Scientist: The target is protein DDI1 homolog 2, ubiquitin-like domain, from zebrafish.
Target sequence: MLLTVFCAPRDRSETTFALDVSPELELRDFLALCELESGIPAGEIQIIYAEQPLQDPTRALGNYGLKDGDVLVLRQAERLR
Starting binder sequence: SPWDREVLSLLLRFRRHVEQELRELDEAARRAAGGGSPAEARRRERKVRRFVPARPKLPVLIERSERRVAQ

This is the structural model for those sequences.
């Protein structure tokens, strides 16, 4: 399925990129792909879908209800301790 | 809630980004006056296509987010 990601970094311009992924791909692996595309460390990435953060790293994207053509927001989280 | 306000802010930034990018692409196409190189035209079309999924979804997402902030 093809997903469009709006990338909102803390310290640079917003960008948009696309990822074509299996619905069976787990969130943790999706975050790794987002890191490759954005340069933002996966540990600082928060994915927002339908006003909710995706929080379970082992959950498949399709189980969050993501479908072909969906849009996501990549937020760079503030520093974690 | 602070989270609902942050989500709304991000969606508004996304809309502004998409509108800005599409406006700039439209201006570039007009300046080419239909005489620009085919390679440049294909690049512009590809960039426009990147925003196709967002255009119908963003208004819905923003409206929902505005409702959540107002509650």
């Amino acid at each position: 399925m093809l997903l469009t990601v709006f990338c909102a970094p803390r310290d640079r311009s917003e960008t948009t990129f696309a990822l074509d992924v299996s619905p069976e791909l787990e969130l943790r692996d999706f975050l790794a792909l987002c890191e490759l595309e954005s340069g933002i460390p996966a540990g600082e990435i928060q994915i927002i879908y339908a006003e909710q953060p995706l929080q379970d790293p082992t959950r498949a994207l399709g189980n969050y209800g993501l479908k072909d053509g969906d849009v996501l927001v990549l937020r760079q989280a503030e520093r974690l301790r | 809630s602070p989270w609902d306000r942050e989500v709304l802010s991000l969606l508004l930034r996304f809309r502004r980004h998409v509108e800005q990018e599409l406006r700039e692409l439209d201006e570039a196409a007009r300046r080419a006056a239909g005489g620009g190189s085919p390679a440049e035209a294909r690049r512009r079309e590809r960039k426009v296509r990147r925003f196709v999924p967002a255009r119908p979804k963003l208004p819905v997402l923003i409206e929902r987010s505005e409702r959540r902030v107002a509650q």
Structures and outcomes here are computed, not measured: each verdict on binding is a prediction drawn from a modelled interface. Does the P53T mutant lose or gain affinity relative to the parent, which for now is the starting design?

Colleague: It is predicted to gain affinity, so it becomes the parent. Position 53 is in the binder's second helix. P53 only grazes the target's T4, G69 and V71, and T53 keeps just a light touch on G69. The contacts thin out, so they don't explain the gain. Perhaps threonine simply suits a helix better than proline does.

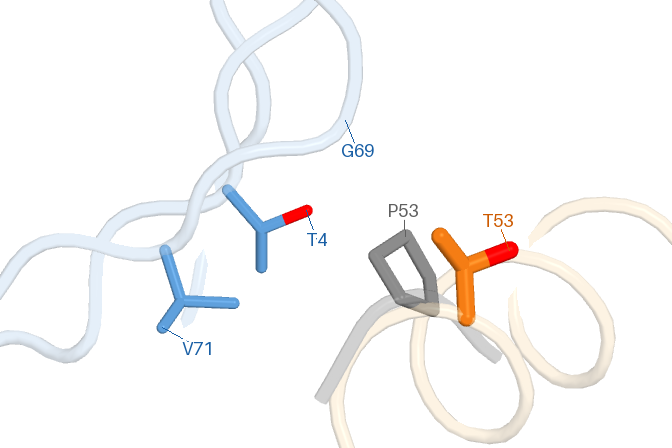
Close-up of P53T, with the old side chain gray, the new one orange and the target's T4, G69 and V71 blue. These views use one predicted model apiece and draw its polar contacts as dashes; a bond that most other predictions lack is treated as absent in the text.

Scientist: Would Q20R disrupt binding to the target?

Colleague: No, predicted binding looks undisturbed, and the parent stays as it is. Q20, in the first helix, has no steady contact with the target. R20 comes only loosely near the target's E14. The charges are opposite, but so slight a contact probably adds little.

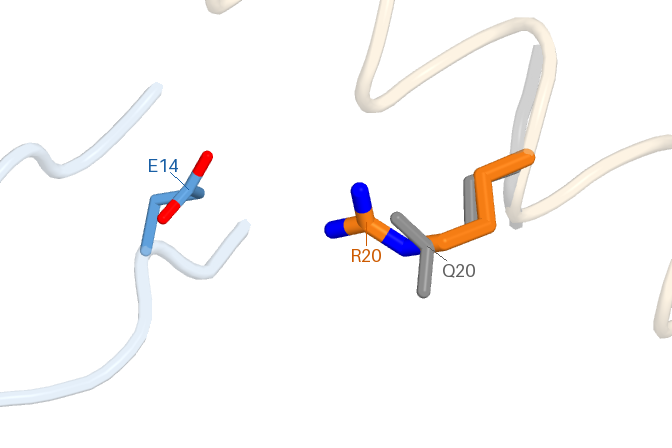
Close-up of Q20R, with the target's E14.

Scientist: Tell me what L10I/F14R/F51L/R64Q does to affinity for the target.

Colleague: It lowers it by a wide margin, according to the prediction, and the parent is kept. In the parent, L10 and F14 sit on the first helix, L10 against the target's V73 and R75, F14 against its F6 and V71. On the second helix, F51 packs against T16 and R64 against E51. The model can't place this mutant with confidence, so there are no new contacts to compare. Putting a charged arginine where F14 meets greasy residues may hurt, but four replacements came together and none can be singled out.

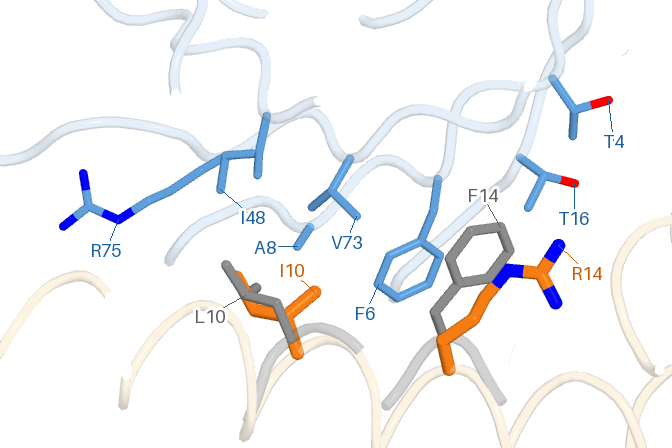
Close-up of F14R and L10I laid onto the earlier design's pose, with target residues including F6, V73 and R75.

Scientist: Is the H17E mutant worth pursuing for binding?

Colleague: No, it is predicted to bind worse, so the parent stays. H17 is on the first helix, packed against the target's F6 and T15. E17 still packs against F6 and gains a hydrogen bond to T16, but loses T15. The new negative charge also lies in the neighbourhood of the target's acidic E14, which probably costs more than the hydrogen bond returns.

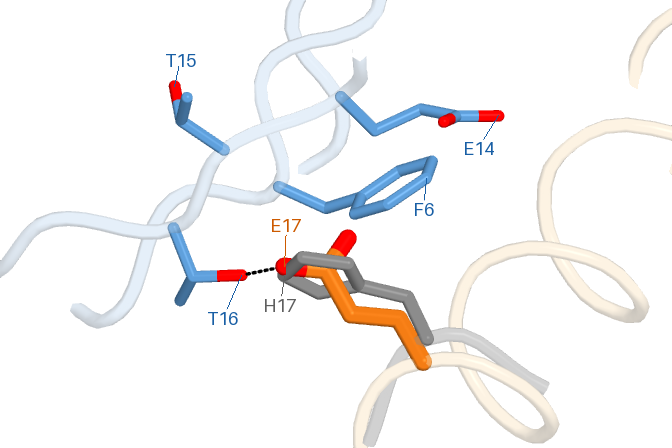
Close-up of H17E, with the target's F6, E14, T15 and T16.

Scientist: Can E6R be regarded as beneficial for engagement of the target?

Colleague: No, the prediction has it as detrimental, and the parent is unchanged. E6, on the first helix, forms a salt bridge with the target's R75. R6 still packs against R75, but now two positive charges face each other. Swapping attraction for repulsion likely accounts for the loss.

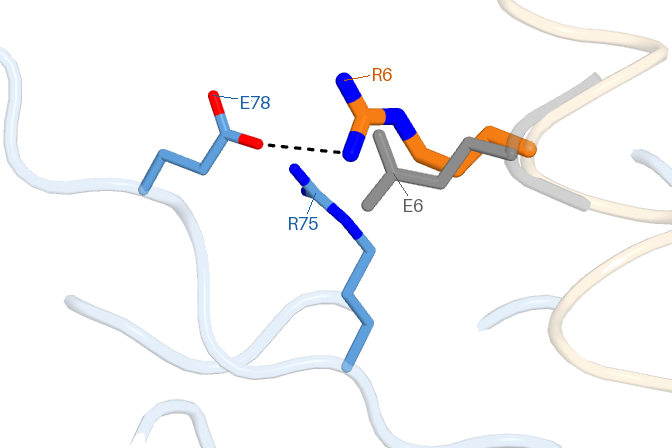
Close-up of E6R, with the target's R75 and E78.

Scientist: Gain, loss or no change from F51W?

Colleague: A predicted loss; the parent stays. F51, on the second helix, packs against the target's T16, and W51 does the same. The listed contact doesn't separate the two. The larger ring system may just be harder to accommodate there.

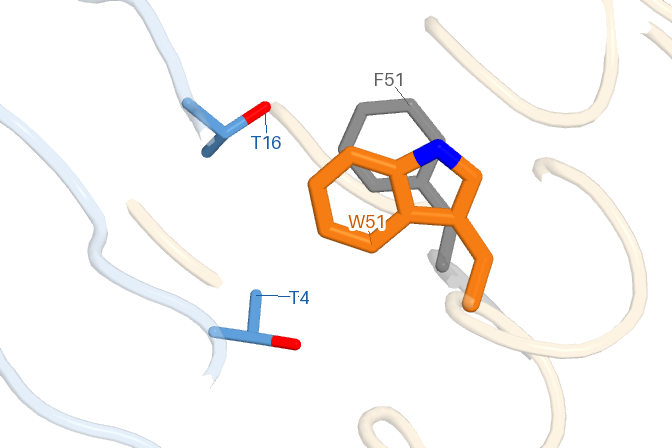
Close-up of F51W, with the target's T4 and T16.

Scientist: And F51L at the same position: does that mutant lose or gain affinity relative to the parent?

Colleague: It gains, and the predicted improvement is large, so F51L is carried forward. L51 packs against T16 just as F51 does, so again the contact alone doesn't explain the result. With tryptophan worse than phenylalanine and leucine better, a smaller greasy side chain seems to suit the spot. This replacement was also in the failed quadruple mutant, whose trouble therefore probably lay elsewhere in the set.

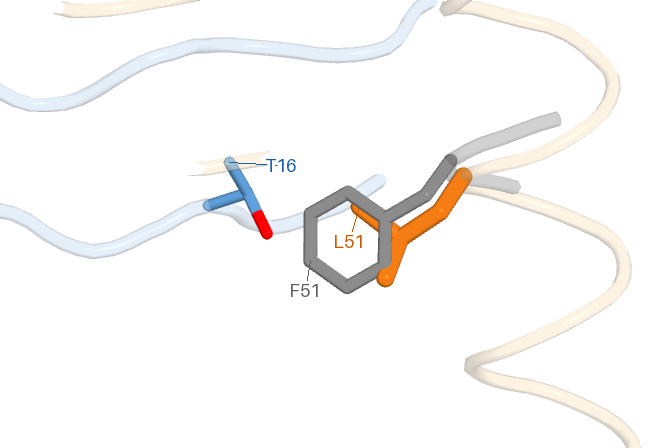
Close-up of F51L, with the target's T16.

Scientist: Would F14E disrupt binding to the target?

Colleague: Yes, binding is predicted to be badly disrupted, and the parent stays. F14 now packs against the target's F6, V71 and V73, a hydrophobic group. For E14 the model gives no trustworthy placement, so its contacts can't be read. A charged acid in place of an aromatic ring is probably a poor match for those three residues.

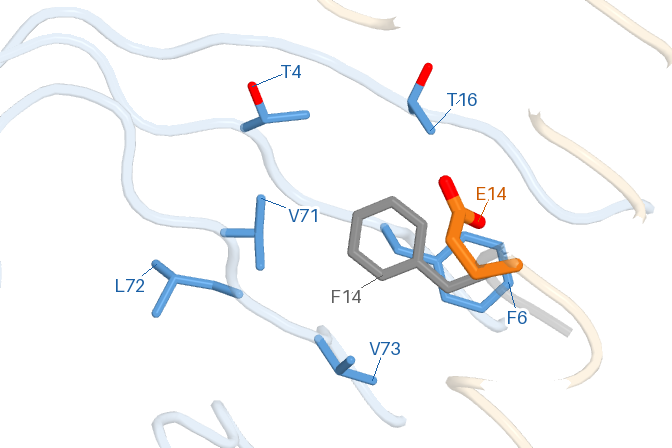
Close-up of F14E laid onto the earlier design's pose, with target residues including F6, V71 and V73.

Scientist: What does L10N do to affinity for the target?

Colleague: It is predicted to lower it greatly, so the parent is kept. L10 packs against the target's V73 and R75; N10 holds on to V73 but loses R75. Asparagine is polar as well as shorter on greasy surface, which likely makes it a weak partner for the valine.

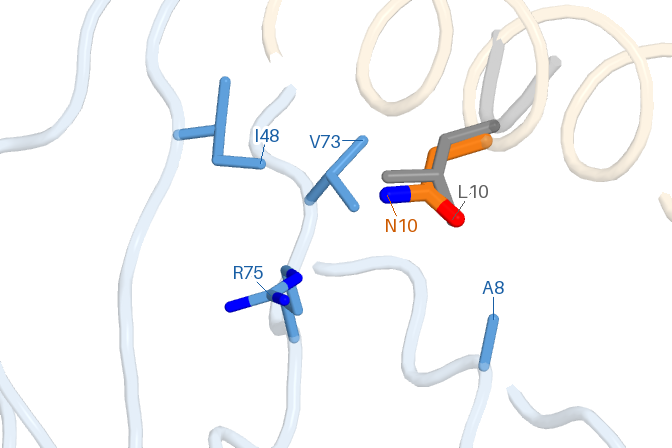
Close-up of L10N, with the target's A8, I48, V73 and R75.

Scientist: Is the W3Y mutant worth pursuing for binding?

Colleague: No, it is predicted to bind far worse, and the parent stays. W3, near the start of the first helix, packs against the target's Q46, I48 and P53, and its side chain hydrogen-bonds to the backbone of E51. Y3 keeps only P53. Elsewhere the binder's R50 picks up L2 and its L61 picks up A50, evidently without making up the difference. Tyrosine is aromatic too, but smaller, and probably can't cover the same ground.

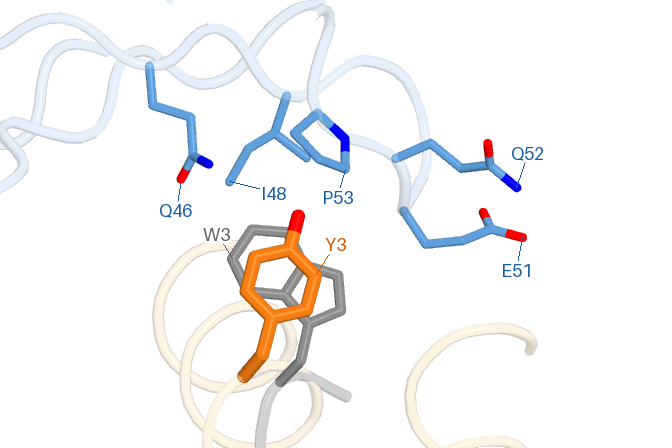
Close-up of W3Y, with the target's Q46, I48, E51, Q52 and P53.

Scientist: Can H17T be regarded as beneficial for engagement of the target?

Colleague: Yes, it is predicted to be beneficial, and it becomes the parent. H17 packs against the target's F6, E14 and T15; T17 keeps F6 and T15. One turn along the helix, the binder's E21 gains hydrogen bonds to T15 and to the backbone of T16. A smaller, uncharged side chain at 17 may leave E21 room to do this, and it avoids the negative charge that H17E brought.

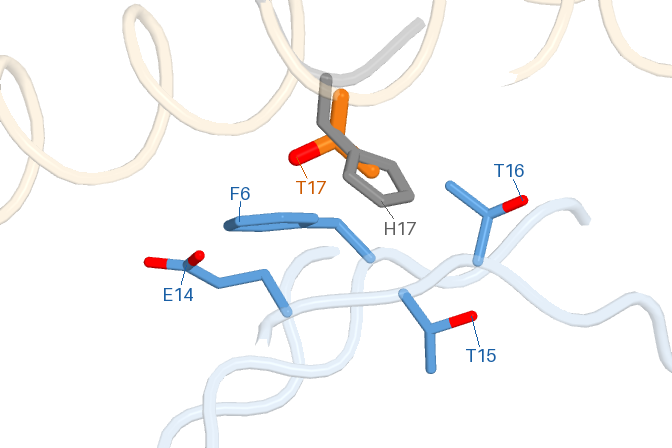
Close-up of H17T, with the target's F6, E14, T15 and T16.

Scientist: Gain, loss or no change from L51N?

Colleague: A predicted loss, so the parent stays. L51 packs against the target's T16, while N51 hardly reaches it. The binder's R13 and R50 gain contacts with E14 and the backbone of T16, yet the balance is still negative. The position seems to prefer a greasy side chain to a polar one.

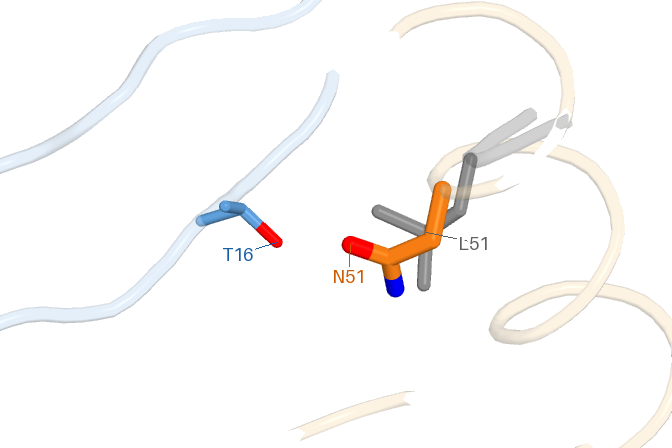
Close-up of L51N, with the target's T16.

Scientist: Does the E27R mutant lose or gain affinity relative to the parent?

Colleague: Neither, by the prediction, and the parent is unchanged. Residue 27 is towards the far end of the first helix and has no steady contact with the target as glutamate or as arginine. Even a full charge reversal probably matters little that far from the interface.

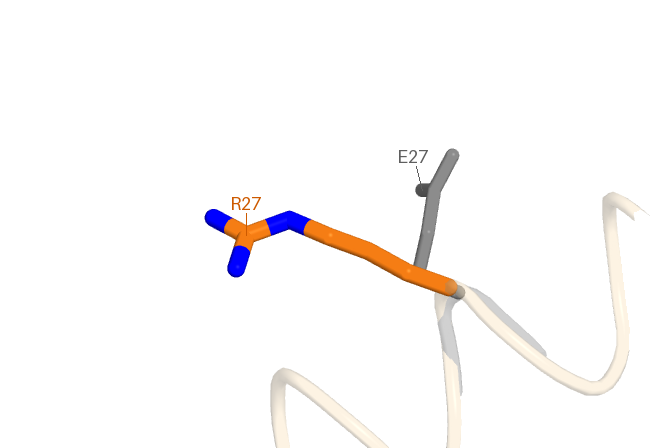
Close-up of E27R, where no target residue is near enough to be drawn.

Scientist: Would V7I/L51P/K57Q/R64M disrupt binding to the target?

Colleague: Yes, severely, by the prediction; the parent stays. V7, on the first helix, packs against the target's E51. On the second, L51 packs against T16, K57 pairs with D70 and packs against V71, and R64 pairs with E51. The mutant has no reliable modelled pose, so none of these can be traced. Proline tends to break helices and two charged partners are gone, but nothing here isolates one cause.

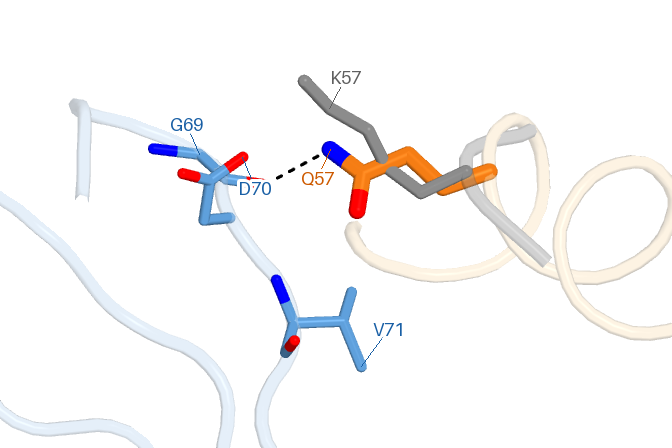
Close-up of K57Q, with the target's G69, D70 and V71.

Scientist: What does Q20R/E27R/P56G/S65A do to affinity for the target?

Colleague: It is predicted to raise it, and all four replacements are carried forward. R20 now hydrogen-bonds to the backbone of the target's E14. R27 and G56 have no steady contact, and A65 gives up S65's faint touch on E51. Among unchanged residues, R13 packs against E14, F14 against T4, and R50 hydrogen-bonds to T4, while V7 lets go of E51. Q20R and E27R each made no difference alone on earlier parents, so the credit belongs to the set, not to any one member.

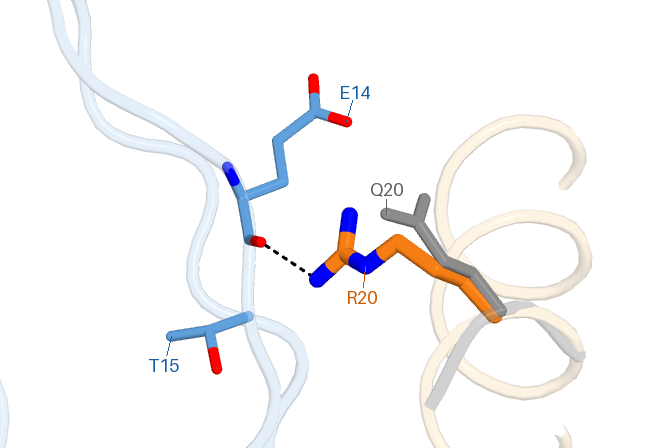
Close-up of Q20R, with the target's E14 and T15.

Scientist: Is the K57Y mutant worth pursuing for binding?

Colleague: No, it is predicted to bind worse, and the parent stays. K57 forms a salt bridge with the target's D70 and packs against V71. Y57 keeps V71 and adds G69, but an uncharged ring can't replace the salt bridge, which is the likeliest reason for the loss. Other contacts shift in both directions.

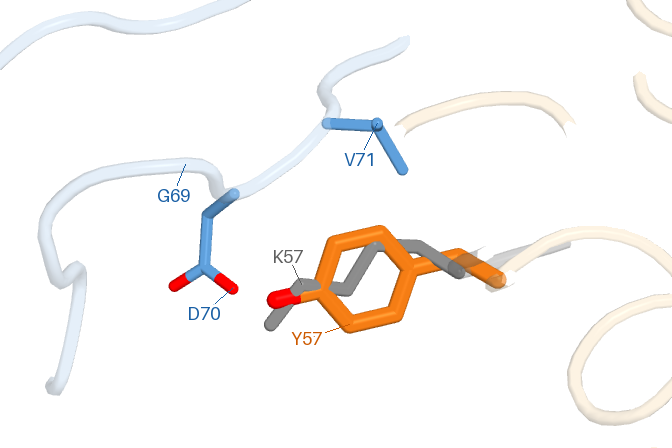
Close-up of K57Y, with the target's G69, D70 and V71.

Scientist: Which design stands as the overall best?

Colleague: The parent from the Q20R/E27R/P56G/S65A step, which also carries P53T, F51L and H17T. It is predicted to bind far better than the start.
Final binder sequence: SPWDREVLSLLLRFRRTVERELRELDRAARRAAGGGSPAEARRRERKVRRLVTARGKLPVLIERAERRVAQ

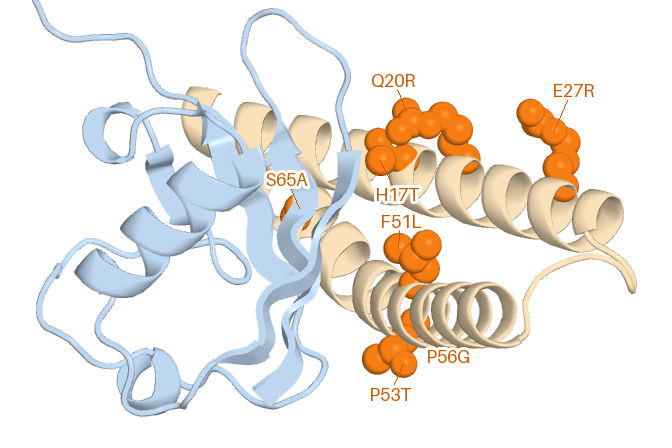
The whole final complex, target pale blue and binder pale orange, with the side chains that differ from the start as orange spheres.

Scientist: So what does this target want from a binder?

Colleague: The predictions favor a greasy first helix with charges placed at its edges. W3 should stay tryptophan, since even tyrosine costs a lot. L10 should stay greasy to meet V73 and R75, and F14 should stay aromatic against F6, V71 and V73; asparagine at 10 and glutamate at 14 both fare very badly.

Charges should oppose the target's. An acid at 6 suits R75, and a lysine at 57 suits D70. R13 pairs with E14 too, though no mutant tests it. Position 17 favors small, neutral threonine over histidine, and glutamate is worse still.

On the second helix, position 51 favors leucine over phenylalanine, tryptophan or asparagine, and 53 favors threonine over proline. Arginine at 20 is harmless alone and helps only as part of a set, so its own share is unknown, as are those of G56 and A65. What to avoid is clearest: polar or charged side chains at the greasy contacts, and like charges facing R75 or E14.